# Side-chain changes in a nanobody against a bacterial FMN reductase-like protein

The target is a bacterial protein containing an NADPH-dependent FMN reductase-like domain. The site spans a helical face, the neighboring strands and several loops.

Target sequence: MTFKLSIVVGNPKPRSRTLKVAETLADKLFGHIVQRADVIDLADYRDEVLTWPSDRMDALNARVAGSDVVIFASPTYKATYSGLLKVFLDRYPANGLSGVTAIPLLTGADQNHAMGATVNLAPLLVELGAVVPGGGFYFVISQMDRIDDIVQAAADQYAGNLRRMAKVADALQTTASHPV

Starting nanobody (VHH, 125 residues): DVQLVESGGGLVQAGGSLRLSCAASGFTFSNELMYWGRQAPGKGREWVSGITPPSAYKAYASSVKGRFTISRDNAKNTLYLQMNNLKPEDTALYYCAKVKGFSGYPPDPLAFDYWGQGTQVTVSS

The predicted pose of the binder on its target:
Amino acid sequence: MTFKLSIVVGNPKPRSRTLKVAETLADKLFGHIVQRADVIDLADYRDEVLTWPSDRMDALNARVAGSDVVIFASPTYKATYSGLLKVFLDRYPANGLSGVTAIPLLTGADQNHAMGATVNLAPLLVELGAVVPGGGFYFVISQMDRIDDIVQAAADQYAGNLRRMAKVADALQTTASHPV
Amino acid sequence: DVQLVESGGGLVQAGGSLRLSCAASGFTFSNELMYWGRQAPGKGREWVSGITPPSAYKAYASSVKGRFTISRDNAKNTLYLQMNNLKPEDTALYYCAKVKGFSGYPPDPLAFDYWGQGTQVTVSS
Repeated sequence: MTFKLSIVVGNPKPRSRTLKVAETLADKLFGHIVQRADVIDLADYRDEVLTWPSDRMDALNARVAGSDVVIFASPTYKATYSGLLKVFLDRYPANGLSGVTAIPLLTGADQNHAMGATVNLAPLLVELGAVVPGGGFYFVISQMDRIDDIVQAAADQYAGNLRRMAKVADALQTTASHPV
Repeated sequence: DVQLVESGGGLVQAGGSLRLSCAASGFTFSNELMYWGRQAPGKGREWVSGITPPSAYKAYASSVKGRFTISRDNAKNTLYLQMNNLKPEDTALYYCAKVKGFSGYPPDPLAFDYWGQGTQVTVSS
């Protein structure tokens, strides 16, 4: 079974610190399963993301929606995710992310907006049909020198949540196999 | 090994319809994003359509939108392309593709890694 992991980054400049945080989380959480995440740096598509129709953007939406897990990452602008990430997500129809497990990730300058990934980005992803198993992750950019420790702790928490969900899923399948 | 076998092509008059099929094996079809592509004589490969594993998202090239419908039957490991109101410019070799990780950076979302031999569609005027 091939496990598909994508990272979508809504930073207006490519190869951002937000991408670095997302890549670190992907490695800590899934590095033993996946050699390489598919990285979608939306800055590379900024000249087309507001174009309708666009074959390139429609195919990109399909590729992201075809993943098992997607980390949706953005800098915090105005207490929430970037407009660039929102415009990309606006291209999905209702339930367009059905089948995706989503990890919302925001980076910010300080702790003032730490809940933004959980209360702003996560509900948007759920609206599109994704499952958000562990709430959002928020990383304070001034702590980049501690990125490995901070992200490892977040990865351990997410892994624990996912293992608990797997136990529930296994129980449901076993129950369906033995009807009374 | 991944195998993709297309069928259902043929000669059809403009305005006509065809239904293409793609039989898939060698992977878990129900977990995979699938594409249709085509190649007209003397032209490069062109992305036509894509469908996610649960069929929750379907995407189409602007040249075929409203005329073509992608679908899948995960129980039969089969991908379909219903082609209506066919035009002479739809004449091409049509193939299905298994989509896996991106190649290159930045990624090309229209690219694909594995494809079948294809089935010829010829639309006469």

Numbering is sequential along each chain, with no antibody scheme. All structures here are modelled, and the binding effects are predicted from them rather than measured. Each trial modifies the template, meaning the best design so far.

## Trial 1: P54N

As a variant of the starting template, P54N is a stronger predicted binder. In CDR2, proline only grazes target S98, whereas asparagine hydrogen-bonds to that residue's backbone. An amide suits an exposed loop backbone, which probably explains the gain. Elsewhere, binder Y57 picks up target A65, and binder N31 loses its bond to target K4. P54N is carried forward.

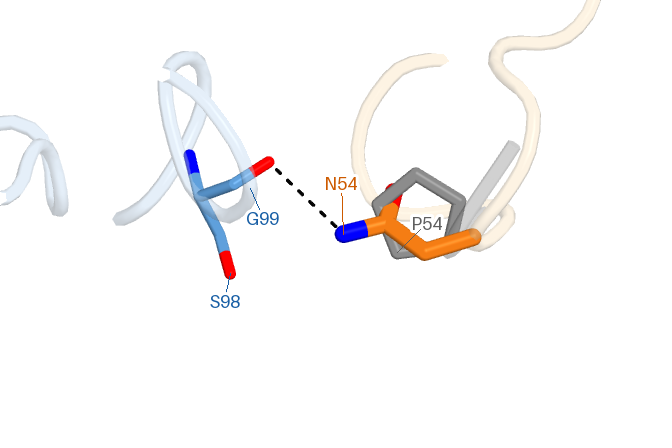
P54N beside target S98 and G99, with the old side chain gray, the new one orange and target residues blue. Throughout, dashed lines are the polar contacts of just the one model drawn; some don't hold up in repeat predictions, and the text doesn't count them.

## Trial 2: L33I and F102G

Set against the template, the L33I and F102G variant is about equal in predicted binding. In CDR1, isoleucine keeps leucine's contact with target A62 but trades R63 for G66. In CDR3, glycine gives up the ring's packing against target D38, I40, L60 and R63, keeps the backbone bond to D38 and adds one to R36.

Binder S103 also gains bonds to target D38, so hydrogen bonding may offset the lost packing. The template stays as it is.

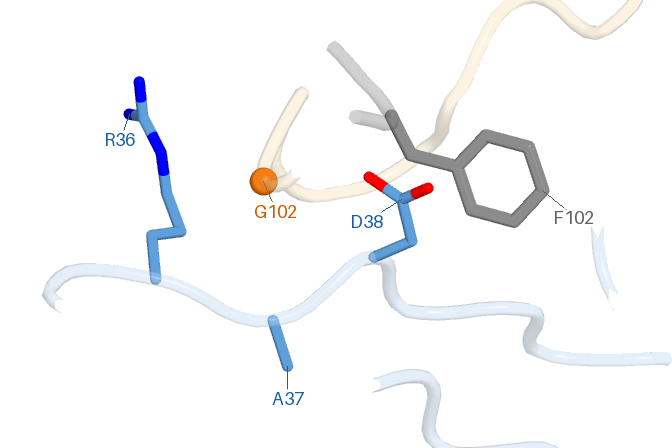
F102G near target R36, A37 and D38, with the old binder laid onto the new pose.

## Trial 3: T52Y

For T52Y, the model expects binding to fall sharply. The CDR2 threonine rests against target A65 and G66, while the tyrosine variant cannot be placed reliably. Such small target residues let the binder come close, so a likely explanation is that a ring has no room. T52 stays.

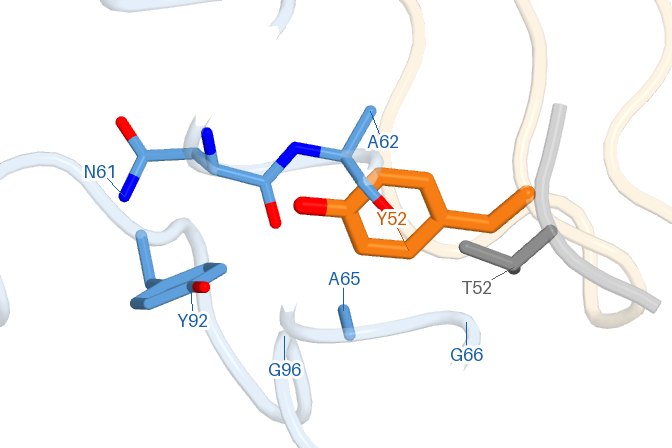
T52Y with target A62, A65, G66 and Y92.

## Trial 4: L33I

Predicted affinity following L33I alone turns out lower. Leucine touches target A62 and R63, but here isoleucine reaches only G66. Binder K100 also loses its backbone bond to target R63, among other shifts. Branching closer to the backbone seems to fit this helix less well, which suggests that F102G compensates for it in trial 2. L33 stays.

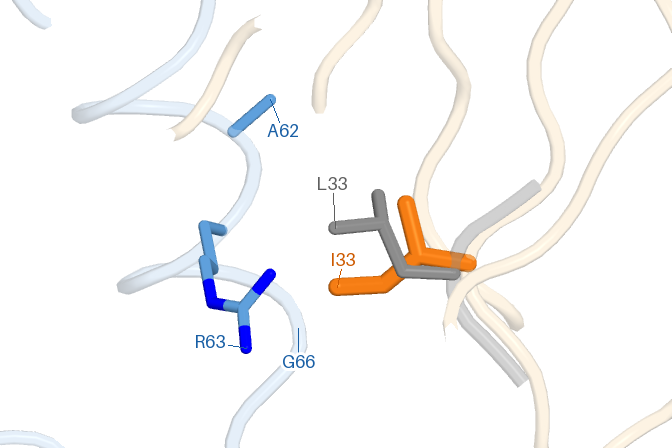
L33I beside target A62, R63 and G66.

## Trial 5: Y57H

Y57H makes a weaker predicted binder than the template. The CDR2 tyrosine lies across target N61, A62 and A65 on the helix and Y92 and P93 on a loop. Histidine keeps all of these except N61. Its smaller, more polar ring probably covers this junction less completely, and the change is dropped.

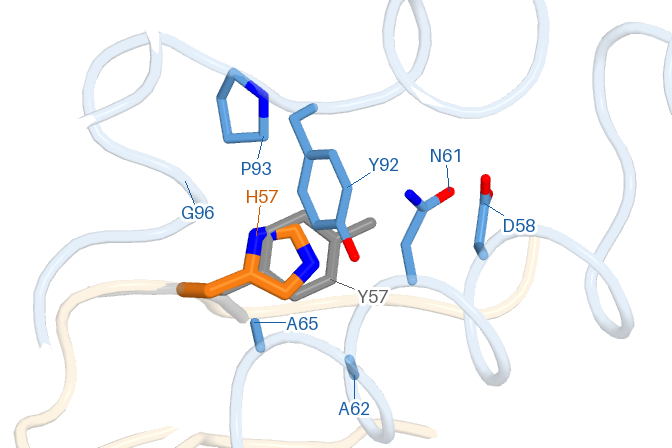
Y57H among target N61, A62, A65, Y92 and P93.

## Trial 6: P109F

Compared with the template, P109F shows inferior computed binding. The CDR3 proline sits against target R56, A59 and L60, while phenylalanine shifts to Y45, L60 and R63. Some contacts appear elsewhere, but binder P106 leaves target D44, and binder P107 loses its backbone bond to target Y45. Proline may be shaping the loop as well as supplying a compact surface. P109 stays.

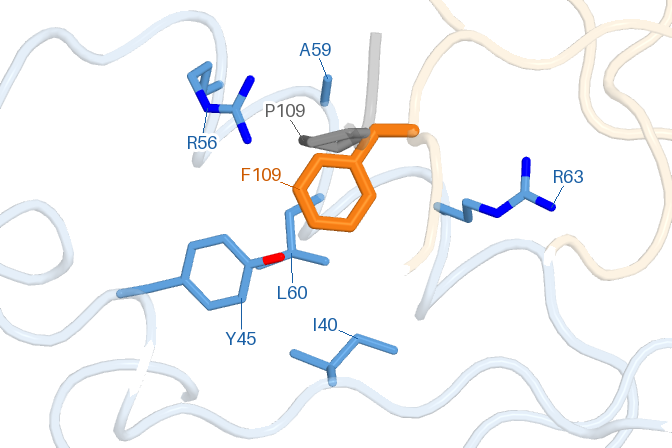
P109F with target Y45, R56, A59, L60 and R63.

## Trial 7: F102Y

For F102Y, the model expects binding to hold. Phenylalanine contacts target D38, I40, L60 and R63. Tyrosine instead lies along target R36, A37 and D38 and hydrogen-bonds to R36. This looks like an even exchange of a partly hydrophobic patch for a more polar one, and the template keeps F102.

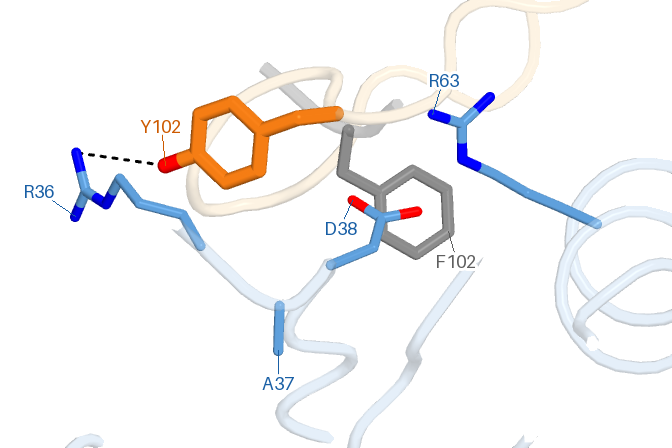
F102Y near target R36, A37, D38 and R63, with the old binder overlaid on the new pose.

## Trial 8: E32Y and Y57Q

Modelled affinity following E32Y and Y57Q turns out far lower. In CDR1, E32 forms a salt bridge with target K4, whereas the neutral tyrosine only brushes Q111. Glutamine at binder position 57 leaves the helix-loop junction for target H113 and M115, bonding to the M115 backbone.

The whole nanobody docks differently. Losing both a charge pair and an aromatic surface may undermine the original pose, but the blame cannot be divided. Neither change is kept.

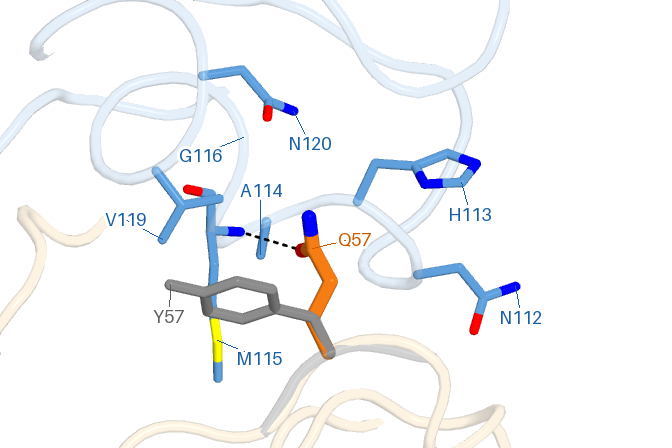
Y57Q near target H113, A114 and M115, with the old binder laid onto the new pose.

## Trial 9: S103G

As a variant of the template, S103G is predicted to bind more strongly. The CDR3 serine has no consistent partner, but glycine makes a backbone hydrogen bond to target D38. Its conformational freedom plausibly lets the loop settle against the strand.

Binder F102 now also reaches target K4 and S67, and binder N31 regains its bond to K4. The salt bridge from binder E32 is lost, as are CDR3 contacts with target D44 and Y45. S103G joins P54N in the template.

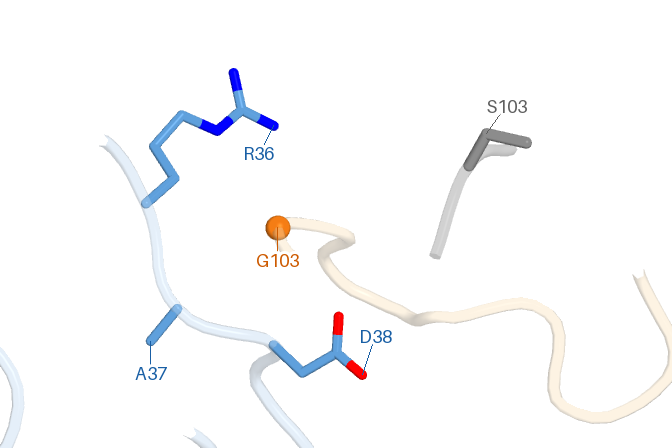
S103G beside target R36, A37 and D38, with the old binder superimposed on the new pose.

## Trial 10: Y57L and G103L

Set against the template, the Y57L and G103L variant is far inferior in predicted binding. It removes the ring spanning the target's helix and its Y92 loop, and adds bulk where the binder backbone meets target D38. Either could hurt, but the model finds no dependable pose from which to read new contacts. Both changes are dropped.

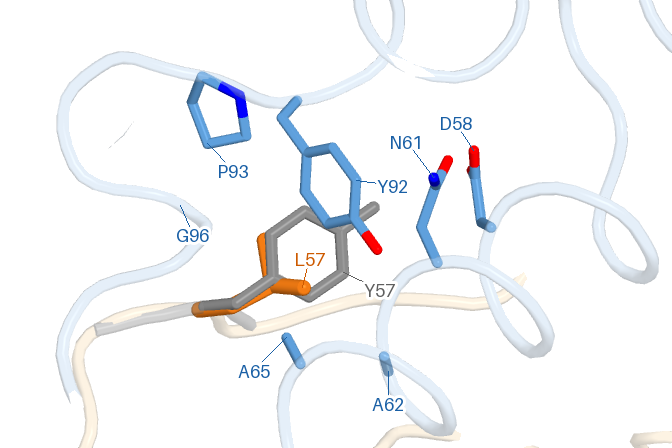
Y57L with target N61, A62, A65, Y92 and P93.

## Trial 11: G104L

For G104L, binding is expected to fall steeply. This CDR3 glycine uses its backbone to bond with target D38 and with the backbone of V39. Leucine loses both bonds and merely skims target R36. Backbone pairing needs precise geometry, which this substitution apparently disturbs. G104 stays.

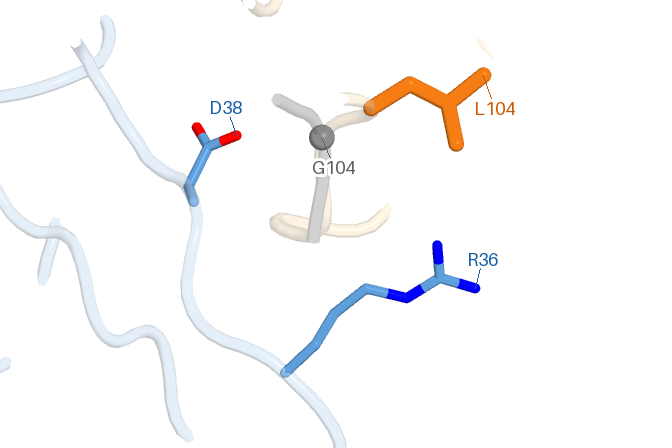
G104L near target R36 and D38.

## Trial 12: A59R

Predicted affinity following A59R turns out lower. The binder's CDR2 alanine touches target D58. Arginine keeps that contact, reaches the target's own A59 and bonds to the backbones of target D55 and D58.

That sounds attractive beside acidic residues, but binder L33, W47 and S62 lose their packing with target R63, A59 and P53, respectively. The long side chain may be pushing its neighbors out of place. Alanine stays.

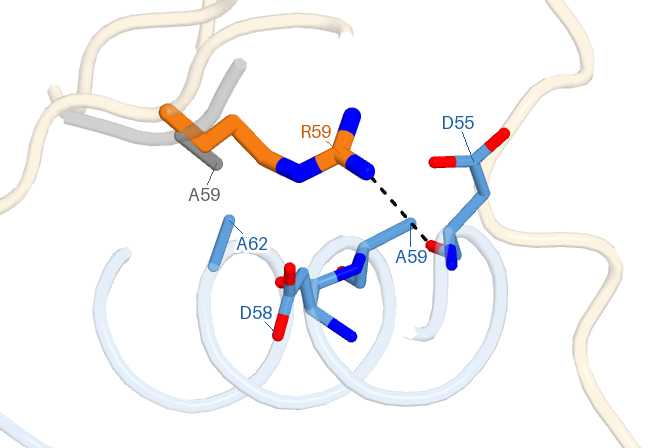
Binder A59R with target D55, D58, A59 and A62.

## Trial 13: V99P and F102W

Together, V99P and F102W give a stronger predicted binder than the template. At CDR3 position 99, valine and proline both make only marginal contact with target R63. Tryptophan keeps phenylalanine's packing against target K4, D38 and R63 and adds hydrogen bonds to S6 and S67. The salt bridge from binder E32 to target K4 also returns.

An indole offers a broad face and a hydrogen-bond donor, while proline could stiffen the loop. Neither is tested alone, so the credit belongs to the pair, and both enter the template.

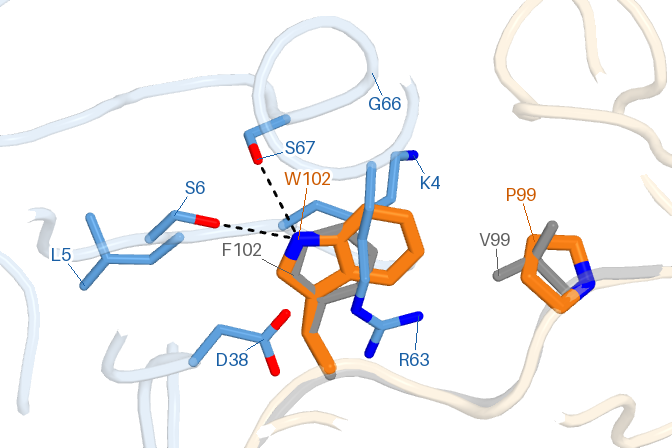
F102W and V99P with target K4, S6, D38, R63 and S67.

## Trial 14: W102L and G103M

Compared with the template, the W102L and G103M variant has far inferior modelled binding. Leucine touches only target R36, giving up tryptophan's packing and serine bonds. Methionine lies against target D38, I40 and R63 but lacks glycine's backbone bonds to R36 and D38. Binder G101 and G104 also lose backbone bonds, to target R63 and D38 respectively. Aliphatic packing seems a poor substitute for this polar network, and neither change is kept.

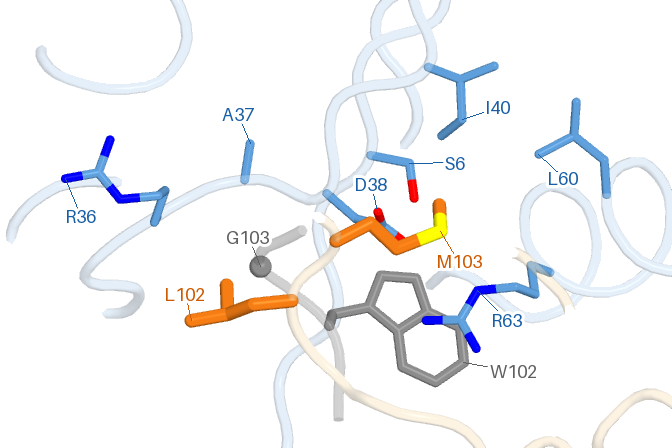
W102L and G103M among target S6, R36, D38, I40 and R63.

## Trial 15: G104Y

For G104Y, the model expects binding to stay about level. Tyrosine preserves glycine's backbone bonds to target D38 and V39, and its ring adds no contact. Read alongside G104L, this suggests that those bonds matter more than side-chain size. The contacts do not explain why tyrosine keeps them and leucine does not. The template retains G104.

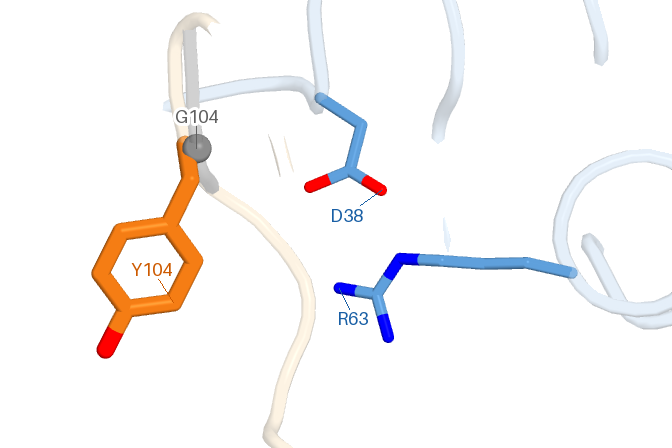
G104Y near target D38 and R63.

## The design with P54N, V99P, F102W and S103G

The best design of the series carries these four changes. It is predicted to bind far better than the start, and its interface is modelled with confidence.

Final sequence: DVQLVESGGGLVQAGGSLRLSCAASGFTFSNELMYWGRQAPGKGREWVSGITPNSAYKAYASSVKGRFTISRDNAKNTLYLQMNNLKPEDTALYYCAKPKGWGGYPPDPLAFDYWGQGTQVTVSS

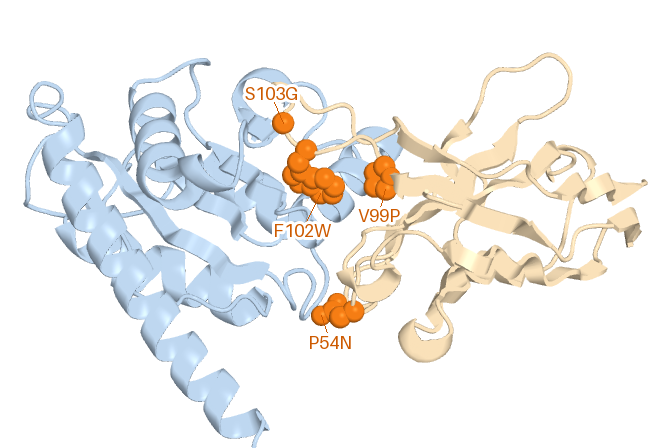
The final complex, with the target pale blue, the binder pale orange and side chains that differ from the start as orange spheres.

## What this target wants from a binder

Along the target's helical face, the predictions favor a close fit: leucine at binder position 33, compact threonine at 52, alanine at 59 and proline at 109. Binder Y57 supplies a broad ring across the helix-loop junction, and N54 offers an amide to target S98. An acidic binder residue at 32 complements target K4, though its contribution is never isolated.

Around target D38 and V39, the predictions favor a CDR3 that can hydrogen-bond through its backbone. Glycine does best at binder position 103, and either glycine or tyrosine serves at 104. Position 102 tolerates some variety, but the best design has tryptophan there, both packing and hydrogen-bonding, together with proline at 99.

The predictions argue against bulk at binder positions 52, 59 and 109, isoleucine alone at 33, smaller replacements for Y57 and leucine at 104. Long aliphatic residues at 103 also fare badly, although they appear only in paired changes. In general, a new contact is worth having here only after checking what packing and backbone bonds it displaces.